# Designing a minibinder against a Fibrobacter AbiEii/AbiGii toxin

The target is a nucleotidyl transferase of the AbiEii/AbiGii toxin family from Fibrobacter, possibly one domain of the full protein.

Target sequence: MTLDLTTGDAIIPHEIEYMYKCVFDDKMIPIIAYPLENVFAEKLDTIVSRGFANTRTRDFYNVYTLYALKKENVNFETLRIALEATSRRRNTFETLEGYPQILESIKVDLVQNDFWRRFVTKNPFAKGITLPQVLDCAKEILDLTEISSNRSPTA

Starting binder: SAEEDELRVRAITADQLVDNQREAAGKEDDPTKVSQAMAIHDAAMQEVKDRAGTATELELLQIEADMFEEVEVLLQQ

The predicted pose of the binder on its target:
Amino acid sequence: MTLDLTTGDAIIPHEIEYMYKCVFDDKMIPIIAYPLENVFAEKLDTIVSRGFANTRTRDFYNVYTLYALKKENVNFETLRIALEATSRRRNTFETLEGYPQILESIKVDLVQNDFWRRFVTKNPFAKGITLPQVLDCAKEILDLTEISSNRSPTA
Amino acid sequence: SAEEDELRVRAITADQLVDNQREAAGKEDDPTKVSQAMAIHDAAMQEVKDRAGTATELELLQIEADMFEEVEVLLQQ
């Protein structure tokens, strides 16, 4: 099933039952109406699940930038739910739970450091941001969700 | 500025929505819709590239936002 973000106009679905999947407001442009926590969950799961094989270097920057801009708007319980839903849909949940070691391995990987250097060269807006900074940010976000904690019952 | 920050958030969100649609379409979806969405995306990115030296950042972000709305309408059908 494709992501169901609109109902035949350019705007995200307005029906109450569809609001579960998407936290949308009729006042918001469809892009902005997509839940912040879903964006984080989808990018974080990609970053961790691909590990040192990741070629989506922009995701590191996007997580860092999004958090810098919206840190105080993040609901970490909602984000944990989104992470669980995303990672189970992708069959990456067990890998996601190992994020501390995976993020550390990316931080020291020569190929990933080369990808980051090239990304910054091509994207001057990222100047001064380092790979350790973006990965430490990803780890902080994941720590705050308690995704690796066994505090929640299996649903 | 607050306006620039909002557009940066929109661009990041839009990037993820396109990735979501590509992922979903690659599983079970109509390859024709995926191909059309990719064409719309590529044309907008080419316009951004062509105008990067002359357009404002706000104008470039608006091009991306408009493209993602069009792609989402297409892929939802």
């Amino acid at each position: 099933m494709t992501l169901d973000l609109t109902t035949g106009d350019a705007i995200i679905p307005h029906e109450i039952e569809y609001m579960y999947k998407c936290v949308f407001d009729d006042k918001m442009i469809p892009i902005i109406a997509y839940p912040l926590e879903n964006v984080f969950a989808e990018k974080l799961d990609t970053i961790v699940s691909r590990g040192f094989a990741n070629t989506r270097t922009r995701d590191f920057y996007n997580v860092y930038t999004l958090y810098a801009l919206k840190k105080e708007n993040v609901n970490f319980e909602t984000l944990r739910i989104a992470l669980e839903a995303t990672s189970r849909r992708r069959n990456t949940f067990e890998t996601l739970e190992g994020y501390p070691q995976i993020l550390e391995s990316i931080k020291v990987d020569l190929v990933q450091n080369d990808f980051w250097r090239r990304f910054v060269t091509k994207n001057p807006f990222a100047k001064g941001i380092t790979l350790p900074q973006v990965l430490d940010c990803a780890k902080e976000i994941l720590d705050l969700t308690e995704i690796s904690s066994n505090r929640s019952p299996t649903a | 500025s607050a306006e620039e920050d909002e557009l940066r958030v929109r661009a990041i969100t839009a990037d993820q929505l396109v990735d979501n649609q590509r992922e979903a379409a690659g599983k079970e979806d109509d390859p024709t819709k995926v191909s059309q969405a990719m064409a719309i995306h590529d044309a907008a990115m080419q316009e951004v590239k062509d105008r990067a030296g002359t357009a404002t950042e706000l104008e470039l972000l608006q091009i991306e936002a408009d493209m993602f709305e069009e792609v989402e309408v297409l892929l939802q059908q």

All structures and effects of substitutions described here are computational predictions, not measurements.

## Step 1: N20Q and A24S

With N20Q and A24S in the binder's first helix, predicted affinity is lower than for the starting design. Neither sequence docks convincingly, so no contacts can explain the difference.

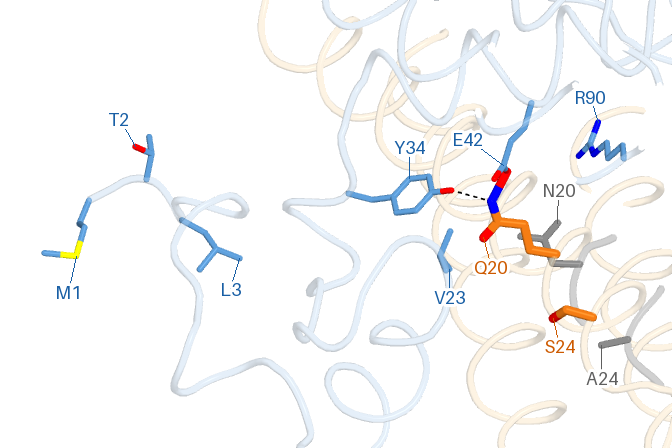
N20Q and A24S with target residues including Tyr34, Glu42 and Arg90; old side chains are gray, new ones orange and target residues blue. In every panel, a dashed line is a polar contact in that particular model; the description keeps to bonds found in a majority of the models.

## Step 2: D5L, D15Y, A65V and F68W

Combining D5L and D15Y in the first helix with A65V and F68W in the third lowers predicted affinity. The binder becomes more hydrophobic but still finds no reliable placement, and the starting sequence remains the best design so far.

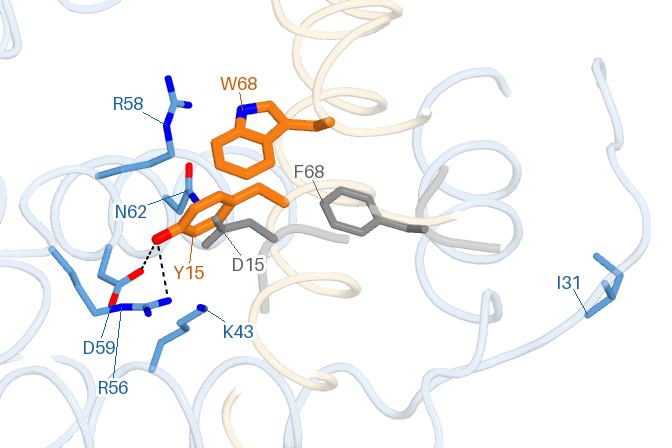
D15Y and F68W with target Ile31, Lys43, Arg58 and Asn62.

## Step 3: D19N, S35A, L58A and E64D

Predicted affinity is much higher with D19N, S35A, L58A and E64D, and a well-defined complex appears. In the binder's first helix, Asn19 hydrogen-bonds to Arg56 on a target loop; in the third, Ala58 rests against target Tyr18. Binder Ala35 and Asp64 make no consistent contact. The gain cannot be assigned to any one substitution, and all four are carried forward.

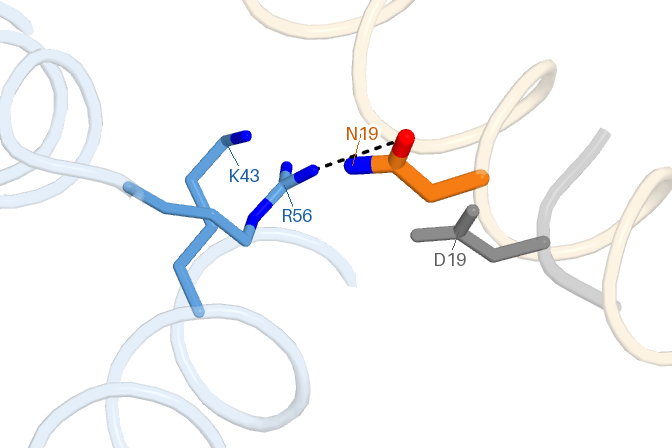
D19N with target Lys43 and Arg56, the old binder superimposed on the new pose.

## Step 4: E3Q, N19E, T56S and F68M

The substitutions E3Q, N19E, T56S and F68M give much lower predicted affinity. Binder Glu19 forms a salt bridge with target Arg56, but the binder docks differently. Its residue 68 leaves target Pro30, its loop residue 56 stops grazing target Tyr18, and its residue 3 stays off the interface. A new charge pair evidently does not guarantee a better complex.

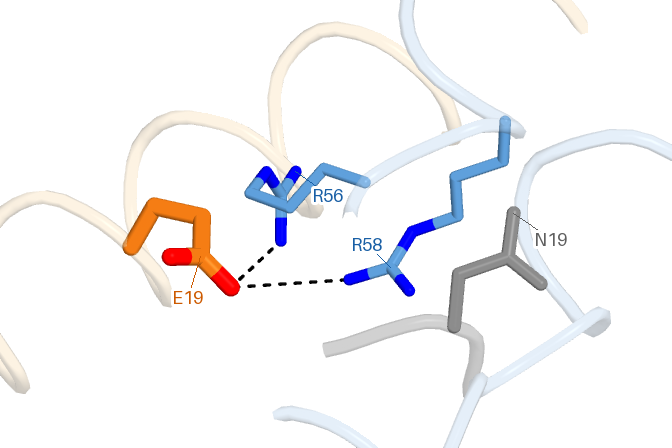
N19E with target Arg56 and Arg58, the old binder superimposed on the new pose.

## Step 5: R8T and A43K

R8T and A43K together make predicted affinity much higher, and both are kept. Binder Arg8 lay against target Thr65 and Leu69; the smaller Thr8 retains only Leu69. Residue 43, in the binder's second helix, has no lasting contact in either form.

The benefit may come from the accompanying repositioning. Binder Asp15 gains a hydrogen bond to target Asn62 and binder Leu17 reaches target Tyr20, although binder Arg22 approaches the like-charged target Arg56. Binder Arg10, Ala14 and Asp66 give up contacts with target Ile32, Ile31 and Lys27, respectively.

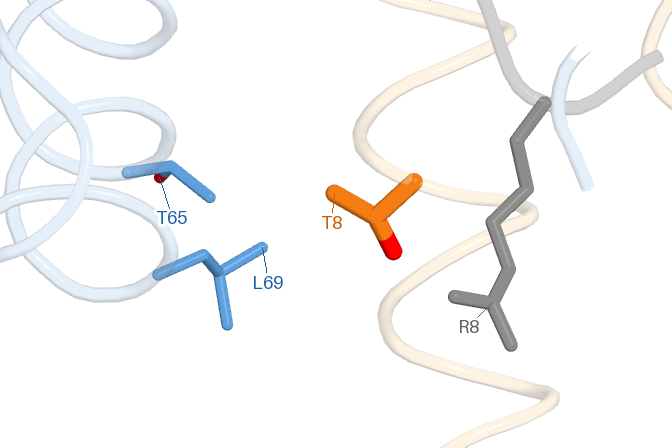
R8T with target Thr65 and Leu69, the old binder superimposed on the new pose.

## Step 6: D5W and Q16Y

With D5W and Q16Y, predicted affinity falls far below that of the best design so far, and no reliable complex forms. Binder Asp5 lay against target Leu69. Binder Gln16 fitted against target Val39, Glu42 and Lys43 while hydrogen-bonding to Lys43 and Arg56. A rigid aromatic ring may fit this polar site poorly, though the bulky tryptophan could also be responsible.

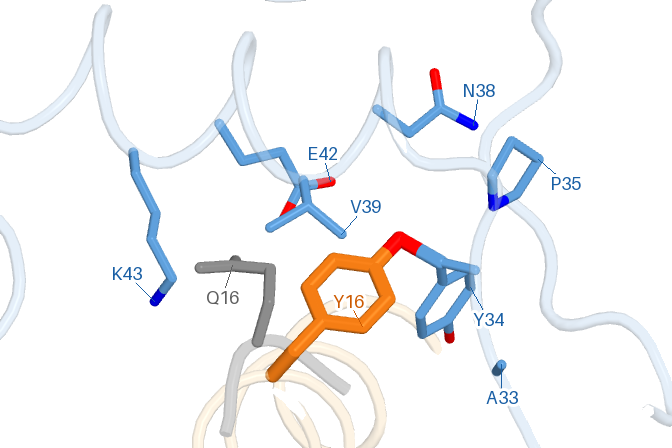
Q16Y with target Val39, Glu42 and Lys43.

## Step 7: D5S, D15S, L17F and A65F

Predicted affinity is much lower for D5S, D15S, L17F and A65F, and the docking becomes uncertain. Serine cannot reproduce the salt bridges from binder Asp15 to target Lys43 and Arg58. Phenylalanine may also crowd the place binder Leu17 held against target Tyr20, Ile31 and Tyr34. Binder Asp5 had contacted target Leu69, whereas binder Ala65 had no regular partner.

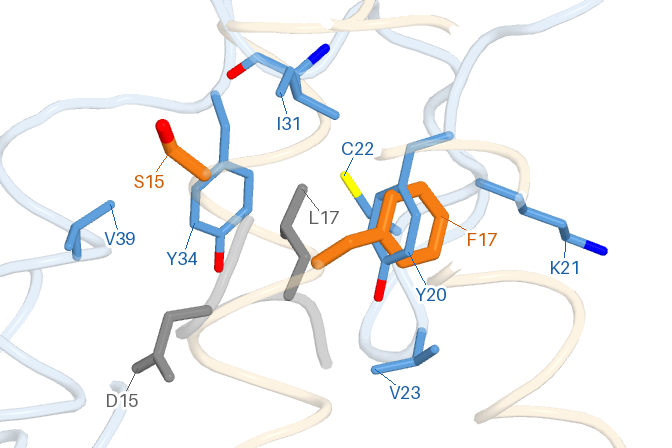
D15S and L17F, superimposed on the earlier pose, with target Tyr20, Ile31 and Tyr34.

## Step 8: E4Q, N19I, R22L and M38F

Introducing E4Q, N19I, R22L and M38F raises predicted affinity, and this becomes the best design so far. Binder Met38, in the second helix, only brushed target Arg58, whereas Phe38 lies against both Arg56 and Arg58; aromatic rings pair well with arginine's flat, charged end. Binder Ile19 keeps the contact with target Arg56, and R22L removes a positive charge near it. Binder Gln4 stays clear of the target.

Better packing and less repulsion around the arginines plausibly outweigh the hydrogen bonds lost as the binder moves, from its Asp15 and Asn20 to target Asn62 and Glu42, respectively.

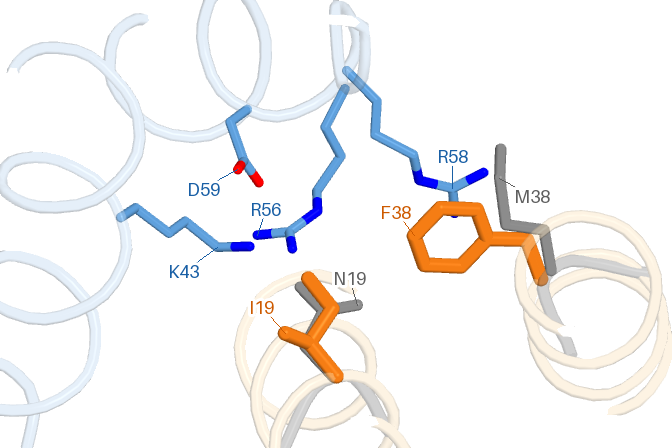
N19I and M38F with target Arg56 and Arg58, the old binder superimposed on the new pose.

## Step 9: D15S, Q16M, D29E and E72L

D15S, Q16M, D29E and E72L lower predicted affinity sharply, leaving no dependable pose. The binder gives up both the Asp15 salt bridges to target Lys43 and Arg58 and the Gln16 hydrogen bond to Lys43, which probably matters most. Its Asp29 had paired with target Arg50, while its Glu72 had no consistent partner.

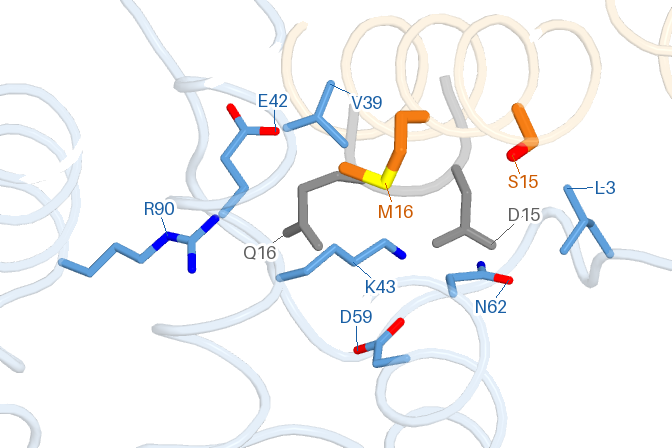
Q16M and D15S with target Val39, Glu42, Lys43 and Asn62.

## Step 10: Q21L and F68M

Predicted affinity is lower with Q21L and F68M. Binder Phe68 covered target Met19 and Ile31; Met68 instead meets target Tyr20, through packing and a backbone hydrogen bond. Binder Leu21 makes only glancing new contact with target Tyr20 and Cys22. The binder shifts and gains contacts with target Glu42, Ile29 and Phe24, but these apparently do not repay the loss of the ring.

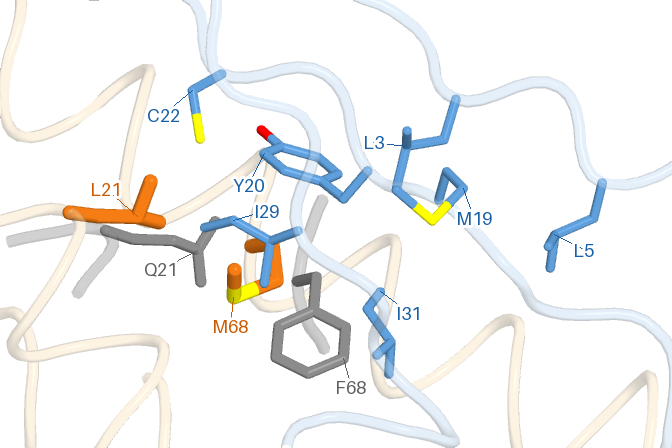
F68M and Q21L with target Met19, Tyr20, Cys22 and Ile31.

## Step 11: A14V, D29E, L61M and F68Y

The conservative set A14V, D29E, L61M and F68Y yields lower predicted affinity. In the binder, Val14 still just reaches target Ile31, and Glu29 preserves the salt bridge to target Arg50. The likelier cost lies in the third helix: as the pose adjusts, residue 61 loses target Pro30, and residue 68 exchanges target Met19 and Ile31 for Tyr20.

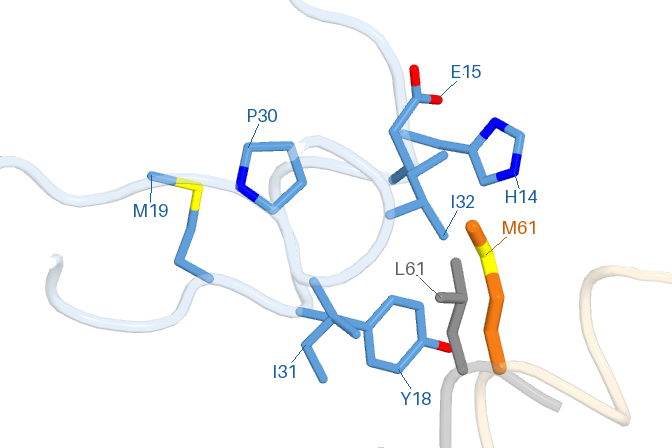
L61M with target Tyr18, Met19, Pro30 and Ile31.

## Step 12: D15W and E69I

Pairing D15W with E69I reduces predicted affinity. Binder Trp15 only skims target Lys43, Arg58 and Asn62. It removes a negative charge near target Asp59, but also the salt bridges, which appear more valuable. Binder Ile69 finds target Ile16, yet the displaced binder loses the contacts of its Phe38 with target Arg56 and its Asp42 with target Arg58.

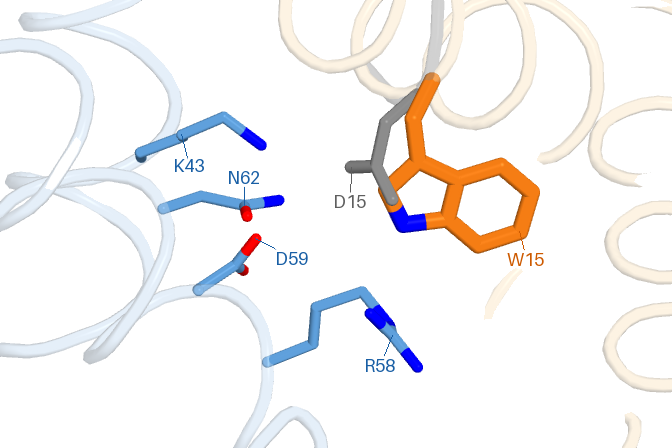
D15W with target Lys43, Arg58, Asp59 and Asn62.

## Step 13: I12N and D42E

Predicted affinity is much lower after I12N and D42E. Binder Ile12 nestled against target Asn62, Thr65 and Leu66. Asn12 hydrogen-bonds to the Asn62 backbone but loses Thr65, and its amide probably suits the leucine poorly. Binder Glu42, despite keeping its charge, fails to retain the salt bridge to target Arg58. The binder's Glu6 also parts from target Lys70, and its Phe38 from target Arg56.

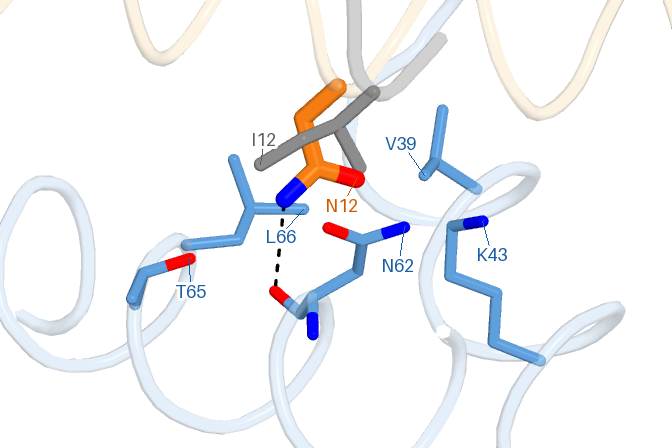
I12N with target Asn62, Thr65 and Leu66.

## Step 14: R10Q, N20D, E28D and L61Y

R10Q, N20D, E28D and L61Y bring predicted affinity down. Binder Asp20 keeps the hydrogen bond to target Tyr34, but it and binder Glu23 now sit near the negative target Glu42. In the shifted pose, binder residues 10 and 17 leave target Ile31, and binder Tyr61 trades target Pro30 for marginal contacts. Binder residue 28 remains peripheral. Repulsion and poorer packing may both contribute.

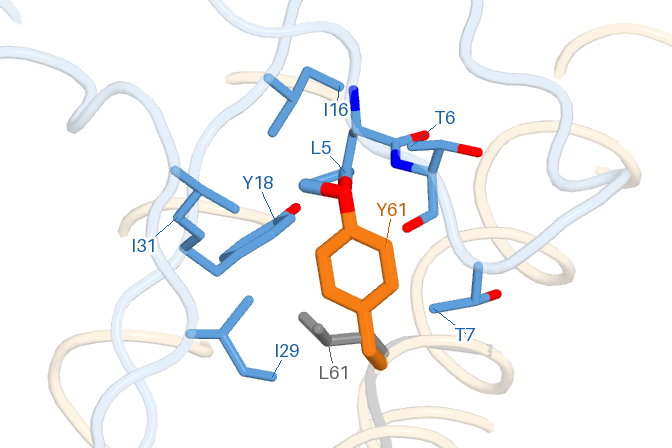
L61Y with target Ile16, Ile29 and Ile31, the old binder superimposed on the new pose.

## Step 15: Q16K, N20L, A24Y and F38Y

The variant carrying Q16K, N20L, A24Y and F38Y has much lower predicted affinity. Binder Lys16 stays against target Val39 and Glu42 but loses Lys43, perhaps through charge repulsion. Binder Leu20 touches target Tyr34 without the former hydrogen bond, and binder Thr13 slips off target Val39. Binder Tyr38 gains a hydrogen bond to target Arg56, apparently too little compensation, while binder Tyr24 finds no partner.

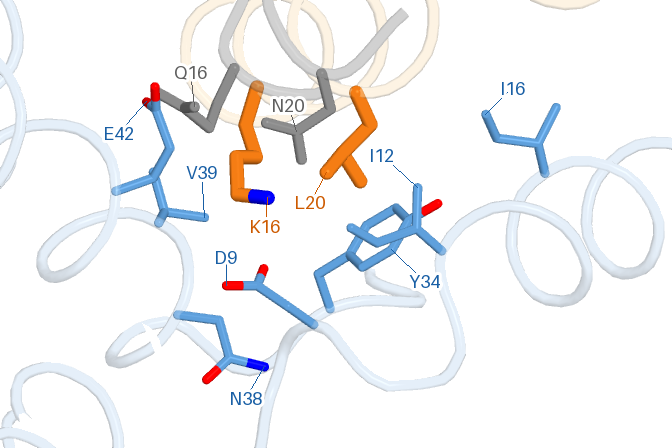
Q16K and N20L with target Tyr34, Val39 and Glu42.

## Step 16: A14I, L17I, E23A and F68R

Predicted affinity drops with A14I, L17I, E23A and F68R. As the binder moves, its residues 14, 17 and 68 all leave target Ile31, the latter two settling on Ile32. Binder Ala23 cannot form the salt bridge that Glu23 made with target Arg90. New packing between binder Gln16 and target Tyr34 seems insufficient to offset these losses.

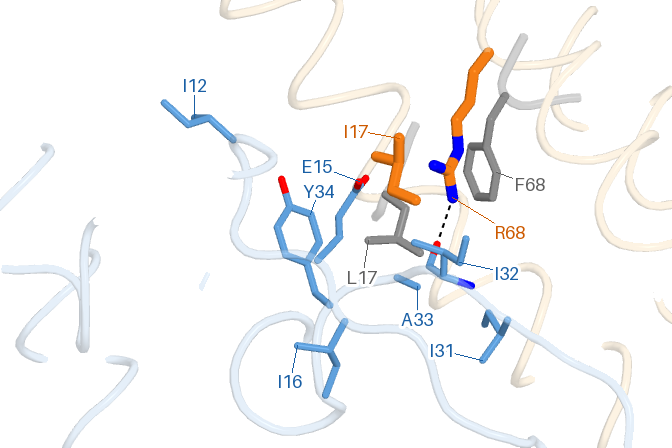
L17I and F68R with target Ile31, Ile32 and Tyr34.

## Step 17: L17P, N20R, E23Q and F38D

With L17P, N20R, E23Q and F38D, predicted affinity is lower. New salt bridges join binder Arg20 to target Glu42, and binder Asp38 to target Arg56 and Arg58. However, binder Arg20 also nears the positive target Arg89, binder Gln23 loses the bridge to target Arg90, and binder Asp15 switches from target Arg58 to Arg56. Binder Pro17 moves from target Ile31 to Ile32 and may strain the first helix, since proline cannot donate a backbone hydrogen bond.

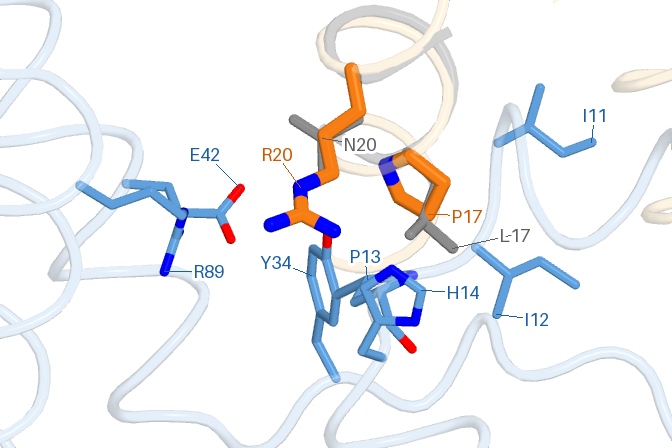
N20R and L17P with target Tyr34, Glu42 and Arg89.

## The final design and what the target favors

The best design overall comes from step 8 and has much higher predicted affinity than the start. It carries E4Q, R8T, D19I, R22L, S35A, M38F, A43K, L58A and E64D.

Final binder: SAEQDELTVRAITADQLVINQLEAAGKEDDPTKVAQAFAIHDKAMQEVKDRAGTATEAELLQIDADMFEEVEVLLQQ

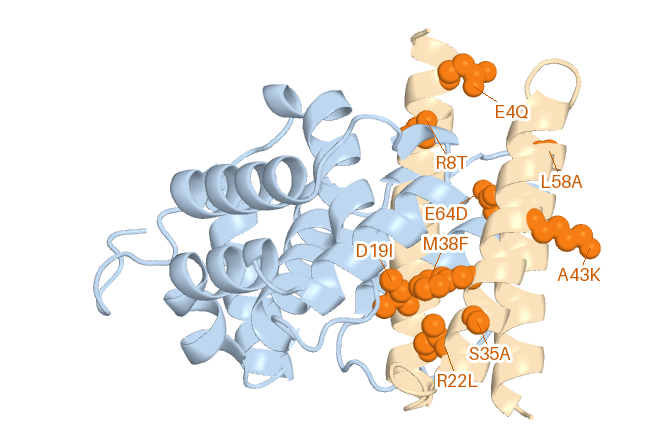
The final complex, with the target pale blue, the binder pale orange and side chains differing from the start as orange spheres.

Because substitutions were always combined, preferences at individual positions are inferences. The predictions favor an interface carried mainly by the binder's first helix. Its Thr8, Val9 and Ile12 supply compact, largely nonpolar surfaces to the target helix bearing Asn62, Thr65, Leu66 and Leu69, and its Thr13 and Leu17 cover target Ile31 and Tyr34. Between these patches, the binder is best served by an acid at 15 for target Lys43 and Arg58, and neutral amides at 16 and 20 for target Lys43 and Tyr34.

Around target Arg56 and Arg58, the favored binder residues are Ile19, an aromatic Phe38 and the short acid Asp42, with no positive charge at 22. Binder Glu6, Glu23 and Asp29 complement target Lys70, Arg90 and Arg50, respectively. In the binder's third helix, Leu61 suits target Pro30, and Phe68 suits target Met19 and Ile31.

The predictions disfavor replacing binder Asp15, Gln16 or Phe68, making binder position 12 polar, placing an acid near target Glu42, and giving up packing on target Ile31. Added salt bridges or hydrogen bonds are not expected to help when these established contacts are lost in exchange.